Student: The target is a phage terminase small subunit of the P27 family, or possibly one domain of it.

Target sequence: MVAVGSRGPAPKPTNVRLLHGDRKDRVNVDEPVPADVEIKPPAWLAAAARSVWRQYAPDLQRTGVLTGWDVEAFAILCDAVVRRRAAVKALRVEGEILRVPLLTKSGEYVRLPPSGDPDDELQNGFEGAIIWRRFRNPWLMVLSDADAQIMRWGGRFGMTPSDRAQLSIGKGGGRDPAEDLLS

Starting minibinder, 66 residues: MSEEDEYELLFIFAIIAQEHGLRAEEFFMSEAYRKAVRTIYEEEDNGKPLSVSDKVEIIERFIAES

In silico complex, binder last:
Amino acid sequence: MVAVGSRGPAPKPTNVRLLHGDRKDRVNVDEPVPADVEIKPPAWLAAAARSVWRQYAPDLQRTGVLTGWDVEAFAILCDAVVRRRAAVKALRVEGEILRVPLLTKSGEYVRLPPSGDPDDELQNGFEGAIIWRRFRNPWLMVLSDADAQIMRWGGRFGMTPSDRAQLSIGKGGGRDPAEDLLS
Amino acid sequence: MSEEDEYELLFIFAIIAQEHGLRAEEFFMSEAYRKAVRTIYEEEDNGKPLSVSDKVEIIERFIAES
């Protein structure tokens, strides 16, 4: 649910308003964009994601890519980056397929019948081999979900070279619009 | 517990294991996991539906006790 009216339902950067600046005086810069206030992460953003925020937000704010109107979207992106990093780490350690022993309701192992084979009895005793269930590592779902969020929001904040090039072309080269006008 | 509920539980517990720094297979072989499974079945057999949060609390308790 949207708590505040969207400034642009179309996927355009909120810094588009800076494209009309024709001088470096403060009159035109201040009018459409609240540029002088530090943009803070929302309270719900966990510590690891706040670290990602602090790493990237100052430069994004300075260039006009991140404004006060973008706080929730950028927070979602930072959170997705952290979730992706955690998923990659977990998958590197555990692999894509996990296994779990099958249990009865009382927490006892479910086993195959004893085979009578001496090699099986040496390894498993007389109770038979434990039955295992295999399942996909849930971090694969976390990775997929995080990748989808990064793809969804990353273009808005120039998170790939292609996205940055697109923003530059759309805004007149990614340079300060006033700089273009003064040349 | 339904098959969907079992997979949901396995998802949650694998994530919790990593958050505690535990290897998944060692965790699934642990007494904490077996006690948690037993407790969940006992509560549900007694007619108490358990939320995801309830199940998380159960496994976290047994990890802390282990």

What is the binding site like?

Tutor: It includes helical target residues V93, E94, P138 and W139, strands carrying L98 to P101 and W132 to R136, and a loop from L103 to Y109. The binder, whose residues are those numbered 66 or below, meets it with three helices. All structures and changes in binding here are computed by a model, not measured.

Student: Does F11K reduce the binder's affinity for the target?

Tutor: No, it is predicted to raise it. In helix 1, F11 lies against target P138 and M141, whereas K11 rests on F135 and P138. Lysine's flexible hydrocarbon stem may fit here better than a rigid ring. Although binder R23 loses its salt bridge to target E94, this variant becomes the reference.

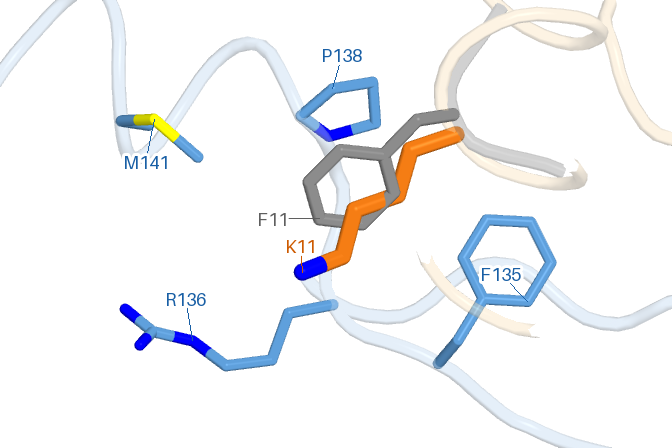
F11K beside target F135, P138 and M141, with the old side chain gray, the new one orange and target residues blue. Dashes in these pictures mark polar contacts in a single prediction; some don't hold up in repeat predictions, and the text doesn't count them.

Student: What does L22S/R23K/Y41A do to target engagement?

Tutor: Weaker engagement is predicted. Loop positions 22 and 23 hardly reach the target before or after. In helix 3, A41 still meets target K105, but offers less surface than tyrosine. Helix 1 also rearranges its contacts with target V100 and F135, so no single substitution can be blamed.

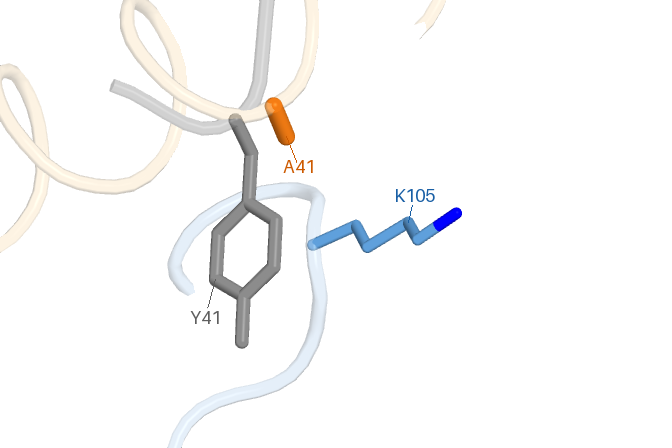
Y41A beside target K105.

Student: Does K11Q/I15V/R34V lose or gain affinity relative to the reference?

Tutor: Neither, in the model. Q11 keeps lysine's packing and adds a hydrogen bond to the target's R136 backbone. V15 stays on target P138, while V34 in helix 3 gives up Y109. These small shifts may cancel, and the reference stands.

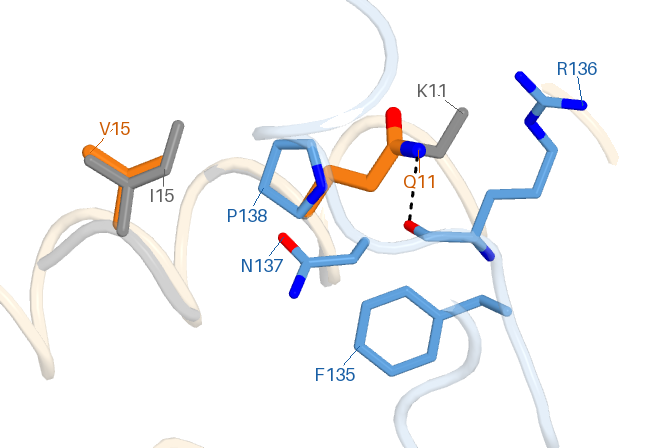
K11Q and I15V near target F135, R136 and P138.

Student: Would R23T make a stronger or weaker binder?

Tutor: Neither; predicted binding is comparable. Arginine only grazes target V93 and E94, while the shorter threonine settles against E94, apparently too little to matter alone.

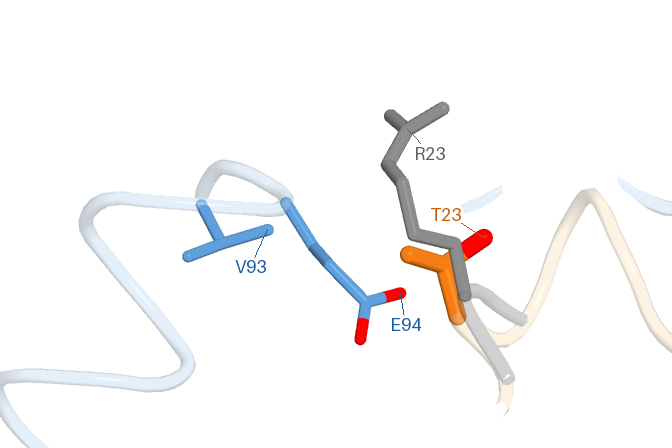
R23T beside target V93 and E94.

Student: Does I15V alone reduce affinity?

Tutor: No, computed affinity stays about the same. Both branched side chains reach target P138 from helix 1, so isoleucine's extra carbon seems dispensable.

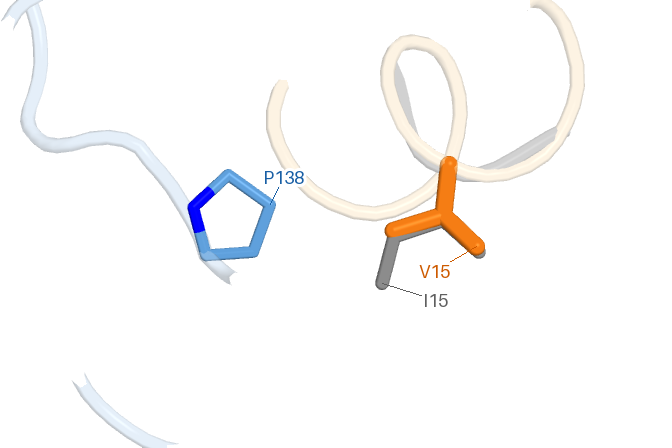
I15V beside target P138.

Student: Predict the consequence of A14N/F28Y/M29L for engagement.

Tutor: Probably weaker engagement, by the prediction. In helix 2, L29 loses methionine's contact with target P101, which Y28 picks up. N14 hydrogen-bonds to target W139, but binder Q18 stops doing so, and K11 and I15 leave target F135 and P138, respectively. A new hydrogen bond may not repay disturbed packing.

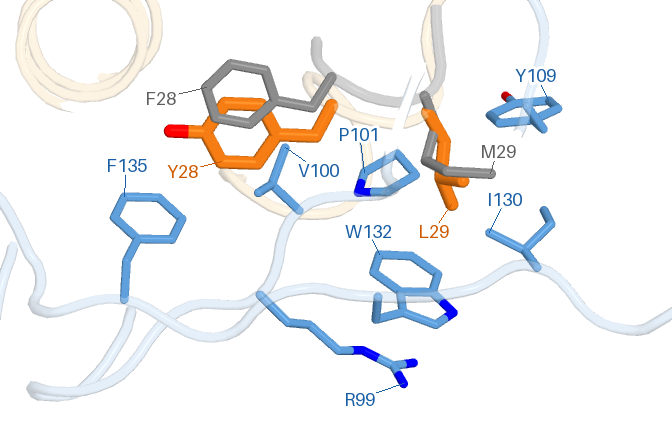
M29L and F28Y among target V100, P101, Y109, W132 and F135.

Student: Does A24Y/M29F/Y41E gain or lose affinity?

Tutor: It is predicted to lose a great deal. In the reference, A24 sits against target L98, M29 against P101, Y109 and W132, and Y41 against K105. The variant cannot be placed reliably, so crowding by the new rings is only a guess.

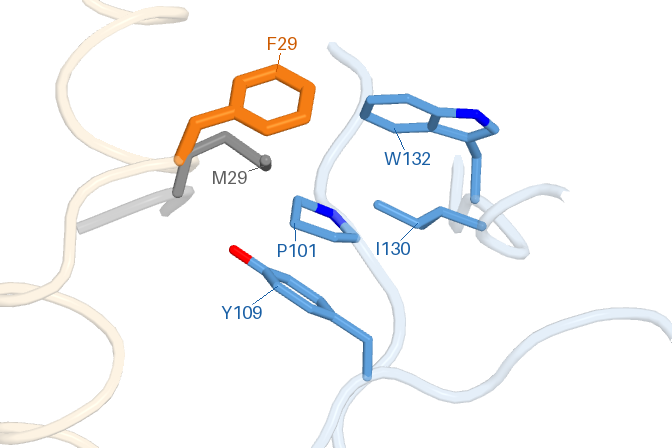
M29F with target P101, Y109, I130 and W132.

Student: With E6D, is the binder stronger or weaker?

Tutor: Neither, as modelled. This helix 1 side chain shortens but keeps its negative charge and its salt bridge to target R133, so either acid seems to serve.

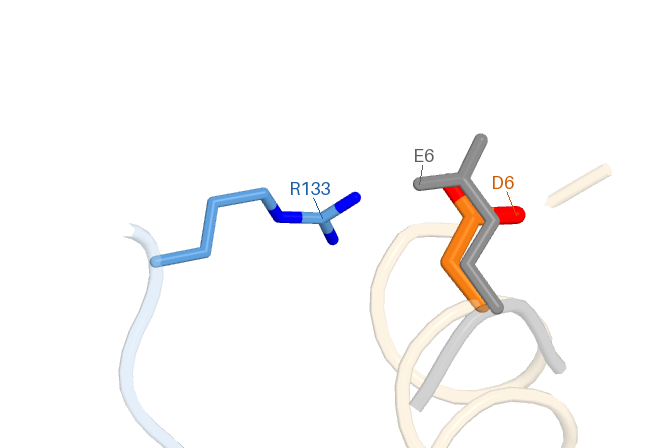
E6D beside target R133.

Student: Does F28L/M29Q/R38Q lower affinity?

Tutor: Yes, predicted affinity falls sharply. L28 and Q38 keep their predecessors' partners, but Q29 retains only target W132, losing the packing on P101 and Y109 and the backbone hydrogen bond to Y109. A polar amide plausibly suits this nonpolar patch poorly, though the other substitutions may contribute.

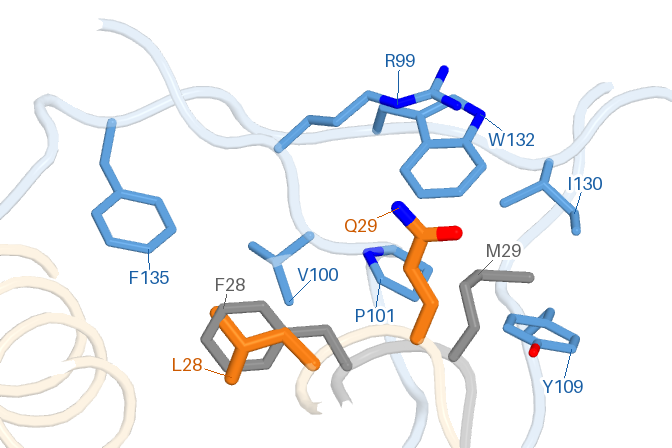
M29Q and F28L among target V100, P101, Y109, W132 and F135.

Student: How should Q18A/E25N/Y41R affect engagement?

Tutor: No real change is expected. A18 still touches target W139, without glutamine's hydrogen bond. N25 in helix 2 trades a salt bridge with target R99 for hydrogen bonds to E94 and the R99 backbone. R41 leaves target K105 to hydrogen-bond with the backbone of L103 and T104. The reference still carries only F11K.

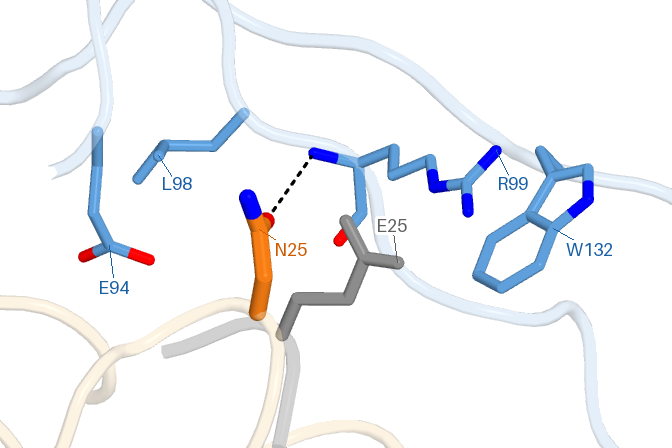
E25N near target E94, L98, R99 and W132.

Student: Does Q18A/R23T/E25N lose or gain against the reference?

Tutor: It gains predicted affinity and becomes the new reference. A18 again gives up a hydrogen bond but stays on target W139, now joined by binder I15. T23 rests against target E94, and N25 drops the R99 salt bridge while making a backbone hydrogen bond to E94. Removing a negative charge near that glutamate may help. R23T is neutral alone, as are the other two alongside Y41R, so the credit goes to the combination.

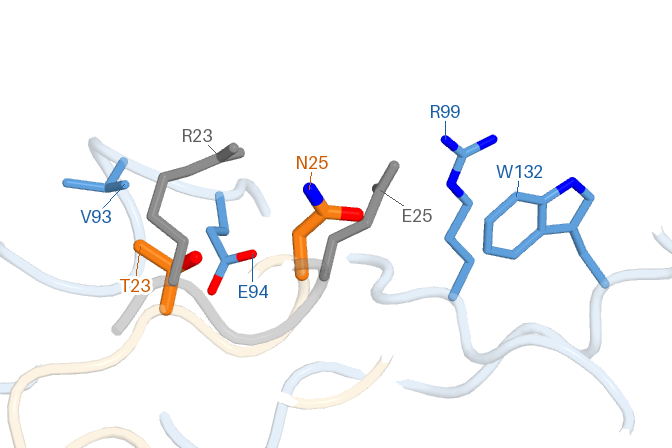
E25N and R23T near target V93, E94, R99 and W132.

Student: Would you call E3G/A14G/R38F stronger or weaker?

Tutor: Much weaker, according to the model. Position 3 remains marginal, and F38 meets target S106 as arginine does. G14 nearly loses alanine's contact with target P138, and binder T23 and N25 let go of E94. The glycines may also destabilize helix 1, though their effect cannot be separated from R38F.

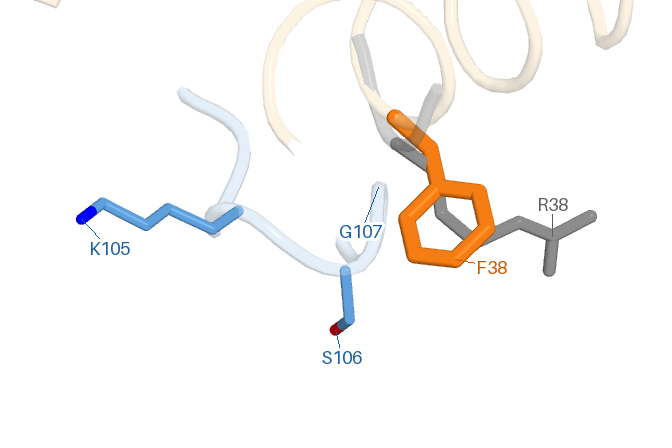
R38F beside target K105, S106 and G107.

Student: Does T23H reduce affinity?

Tutor: Yes, computed affinity drops. Histidine leans on target V93 instead of E94, and binder N25 loses its backbone hydrogen bond to E94. Size alone seems an unlikely cause, since arginine matches threonine in the earlier reference; the rigid ring may shift the loop.

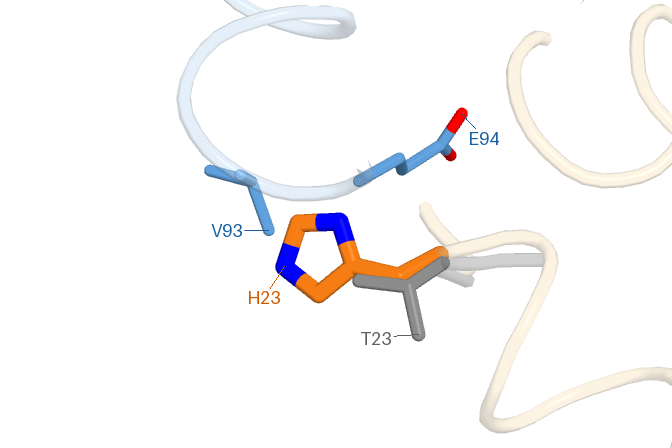
T23H beside target V93 and E94.

Student: What is the consequence of M29W/Y41M/D45P for engagement?

Tutor: It is expected to weaken. W29 reaches target I130 and the R99 backbone but leaves W132. M41 stays on target K105, while P45 removes the salt bridge to that lysine and may distort helix 3. Helix 1 also loses some packing, so the cause is unresolved.

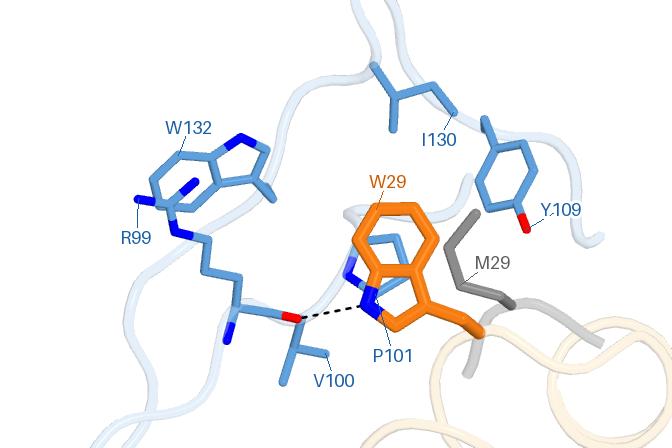
M29W among target R99, P101, Y109, I130 and W132.

Student: Is affinity lost or gained with K11Y/R38K/Y41R?

Tutor: A large loss is predicted. Y11 exchanges target F135 for M141, resembling the starting phenylalanine. K38 stays on target S106, and R41 again moves from K105 to the loop's backbone. Since Y41R also appears in a neutral variant, suspicion falls more on the other two.

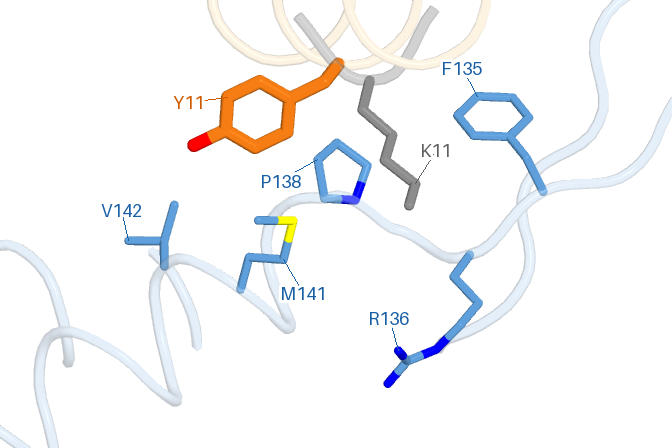
K11Y near target F135, P138, M141 and V142.

Student: Does F28W give a stronger or weaker binder?

Tutor: Far weaker, as computed. Tryptophan touches target V100 and F135 just as phenylalanine does, but binder L10 loses V100, K11 loses F135 and I15 loses P138. The larger ring probably nudges helix 1 out of position.

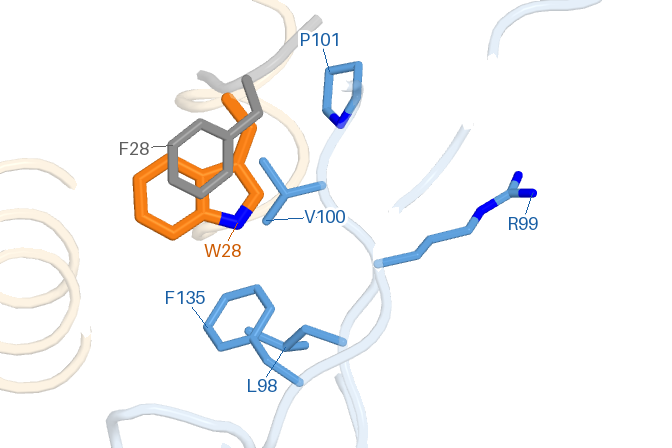
F28W among target L98, V100, P101 and F135.

Student: Does K11F/R38K/Y41Q reduce affinity?

Tutor: Yes, greatly, in the prediction. F11 keeps target P138 but loses F135. K38 and Q41 retain their partners, yet binder R34 and D45 lose their salt bridges to target E108 and K105. Undoing F11K probably contributes, though R38K is also shared with the K11Y variant.

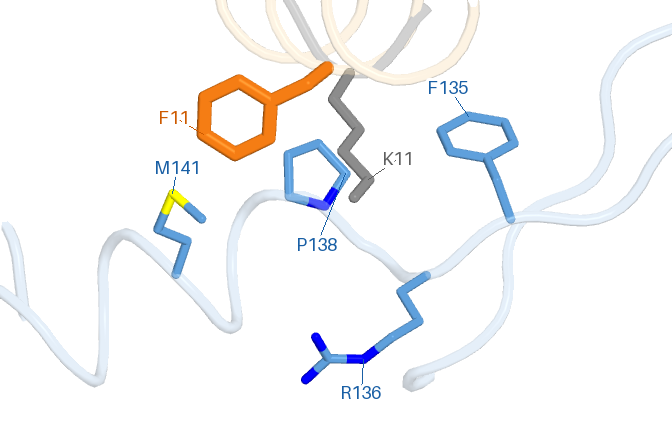
K11F near target F135, R136, P138 and M141.

Student: Predict how R34T affects engagement.

Tutor: Probably no change in modelled engagement. T34 lies against target L103 and G107, without arginine's Y109 contact, hydrogen bond to the G107 backbone or E108 salt bridge. These seem to add little, consistent with the neutral variant containing R34V. The reference stays.

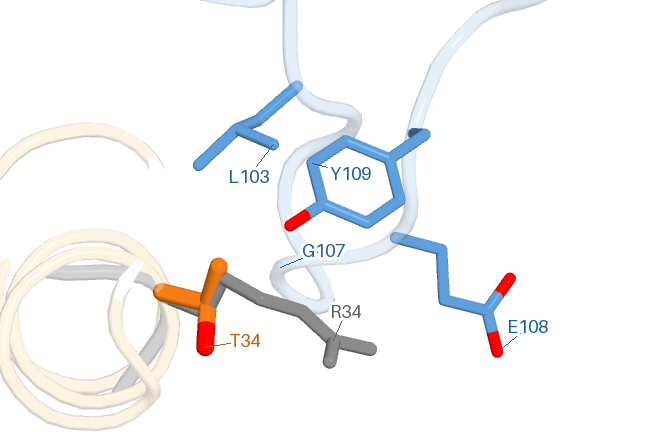
R34T beside target L103, G107, E108 and Y109.

Student: Which design comes out best overall?

Tutor: F11K/Q18A/R23T/E25N, which has a confidently modelled interface and is predicted to bind better than the start.

Final sequence: MSEEDEYELLKIFAIIAAEHGLTANEFFMSEAYRKAVRTIYEEEDNGKPLSVSDKVEIIERFIAES

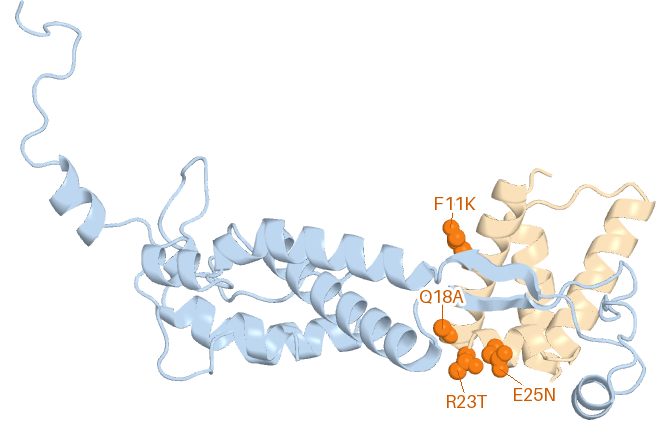
The final complex, with the target pale blue, the binder pale orange and the side chains of F11K/Q18A/R23T/E25N as orange spheres.

Student: What does this target want from a binder?

Tutor: The predictions favor a closely fitted nonpolar centre, with binder L10 and F28 on target V100 and F135, and binder M29 against P101, Y109 and W132. Avoid tryptophan at 28. Every variant replacing M29 fares worse too, although none changes it alone.

In helix 1, they favor a slender, flexible side chain at 11 that reaches both F135 and P138 of the target, such as lysine or perhaps glutamine, over an aromatic ring. Either acid works at 6, and isoleucine or valine at 15. Alanine is the safer choice at 14 and 24, on evidence from combined substitutions. A18, T23 and N25 are favored together, facing target W139 and E94, while histidine at 23 is disfavored.

Along the target's loop, binder Y33 and V37 cover L103 but are untested, and position 34 tolerates a smaller side chain. Keeping R38 by target S106, and Y41 and D45 by K105, is prudent, though their individual worth is unknown. Throughout, the predictions favor preserving the neighbors' packing over adding bulk or an isolated hydrogen bond.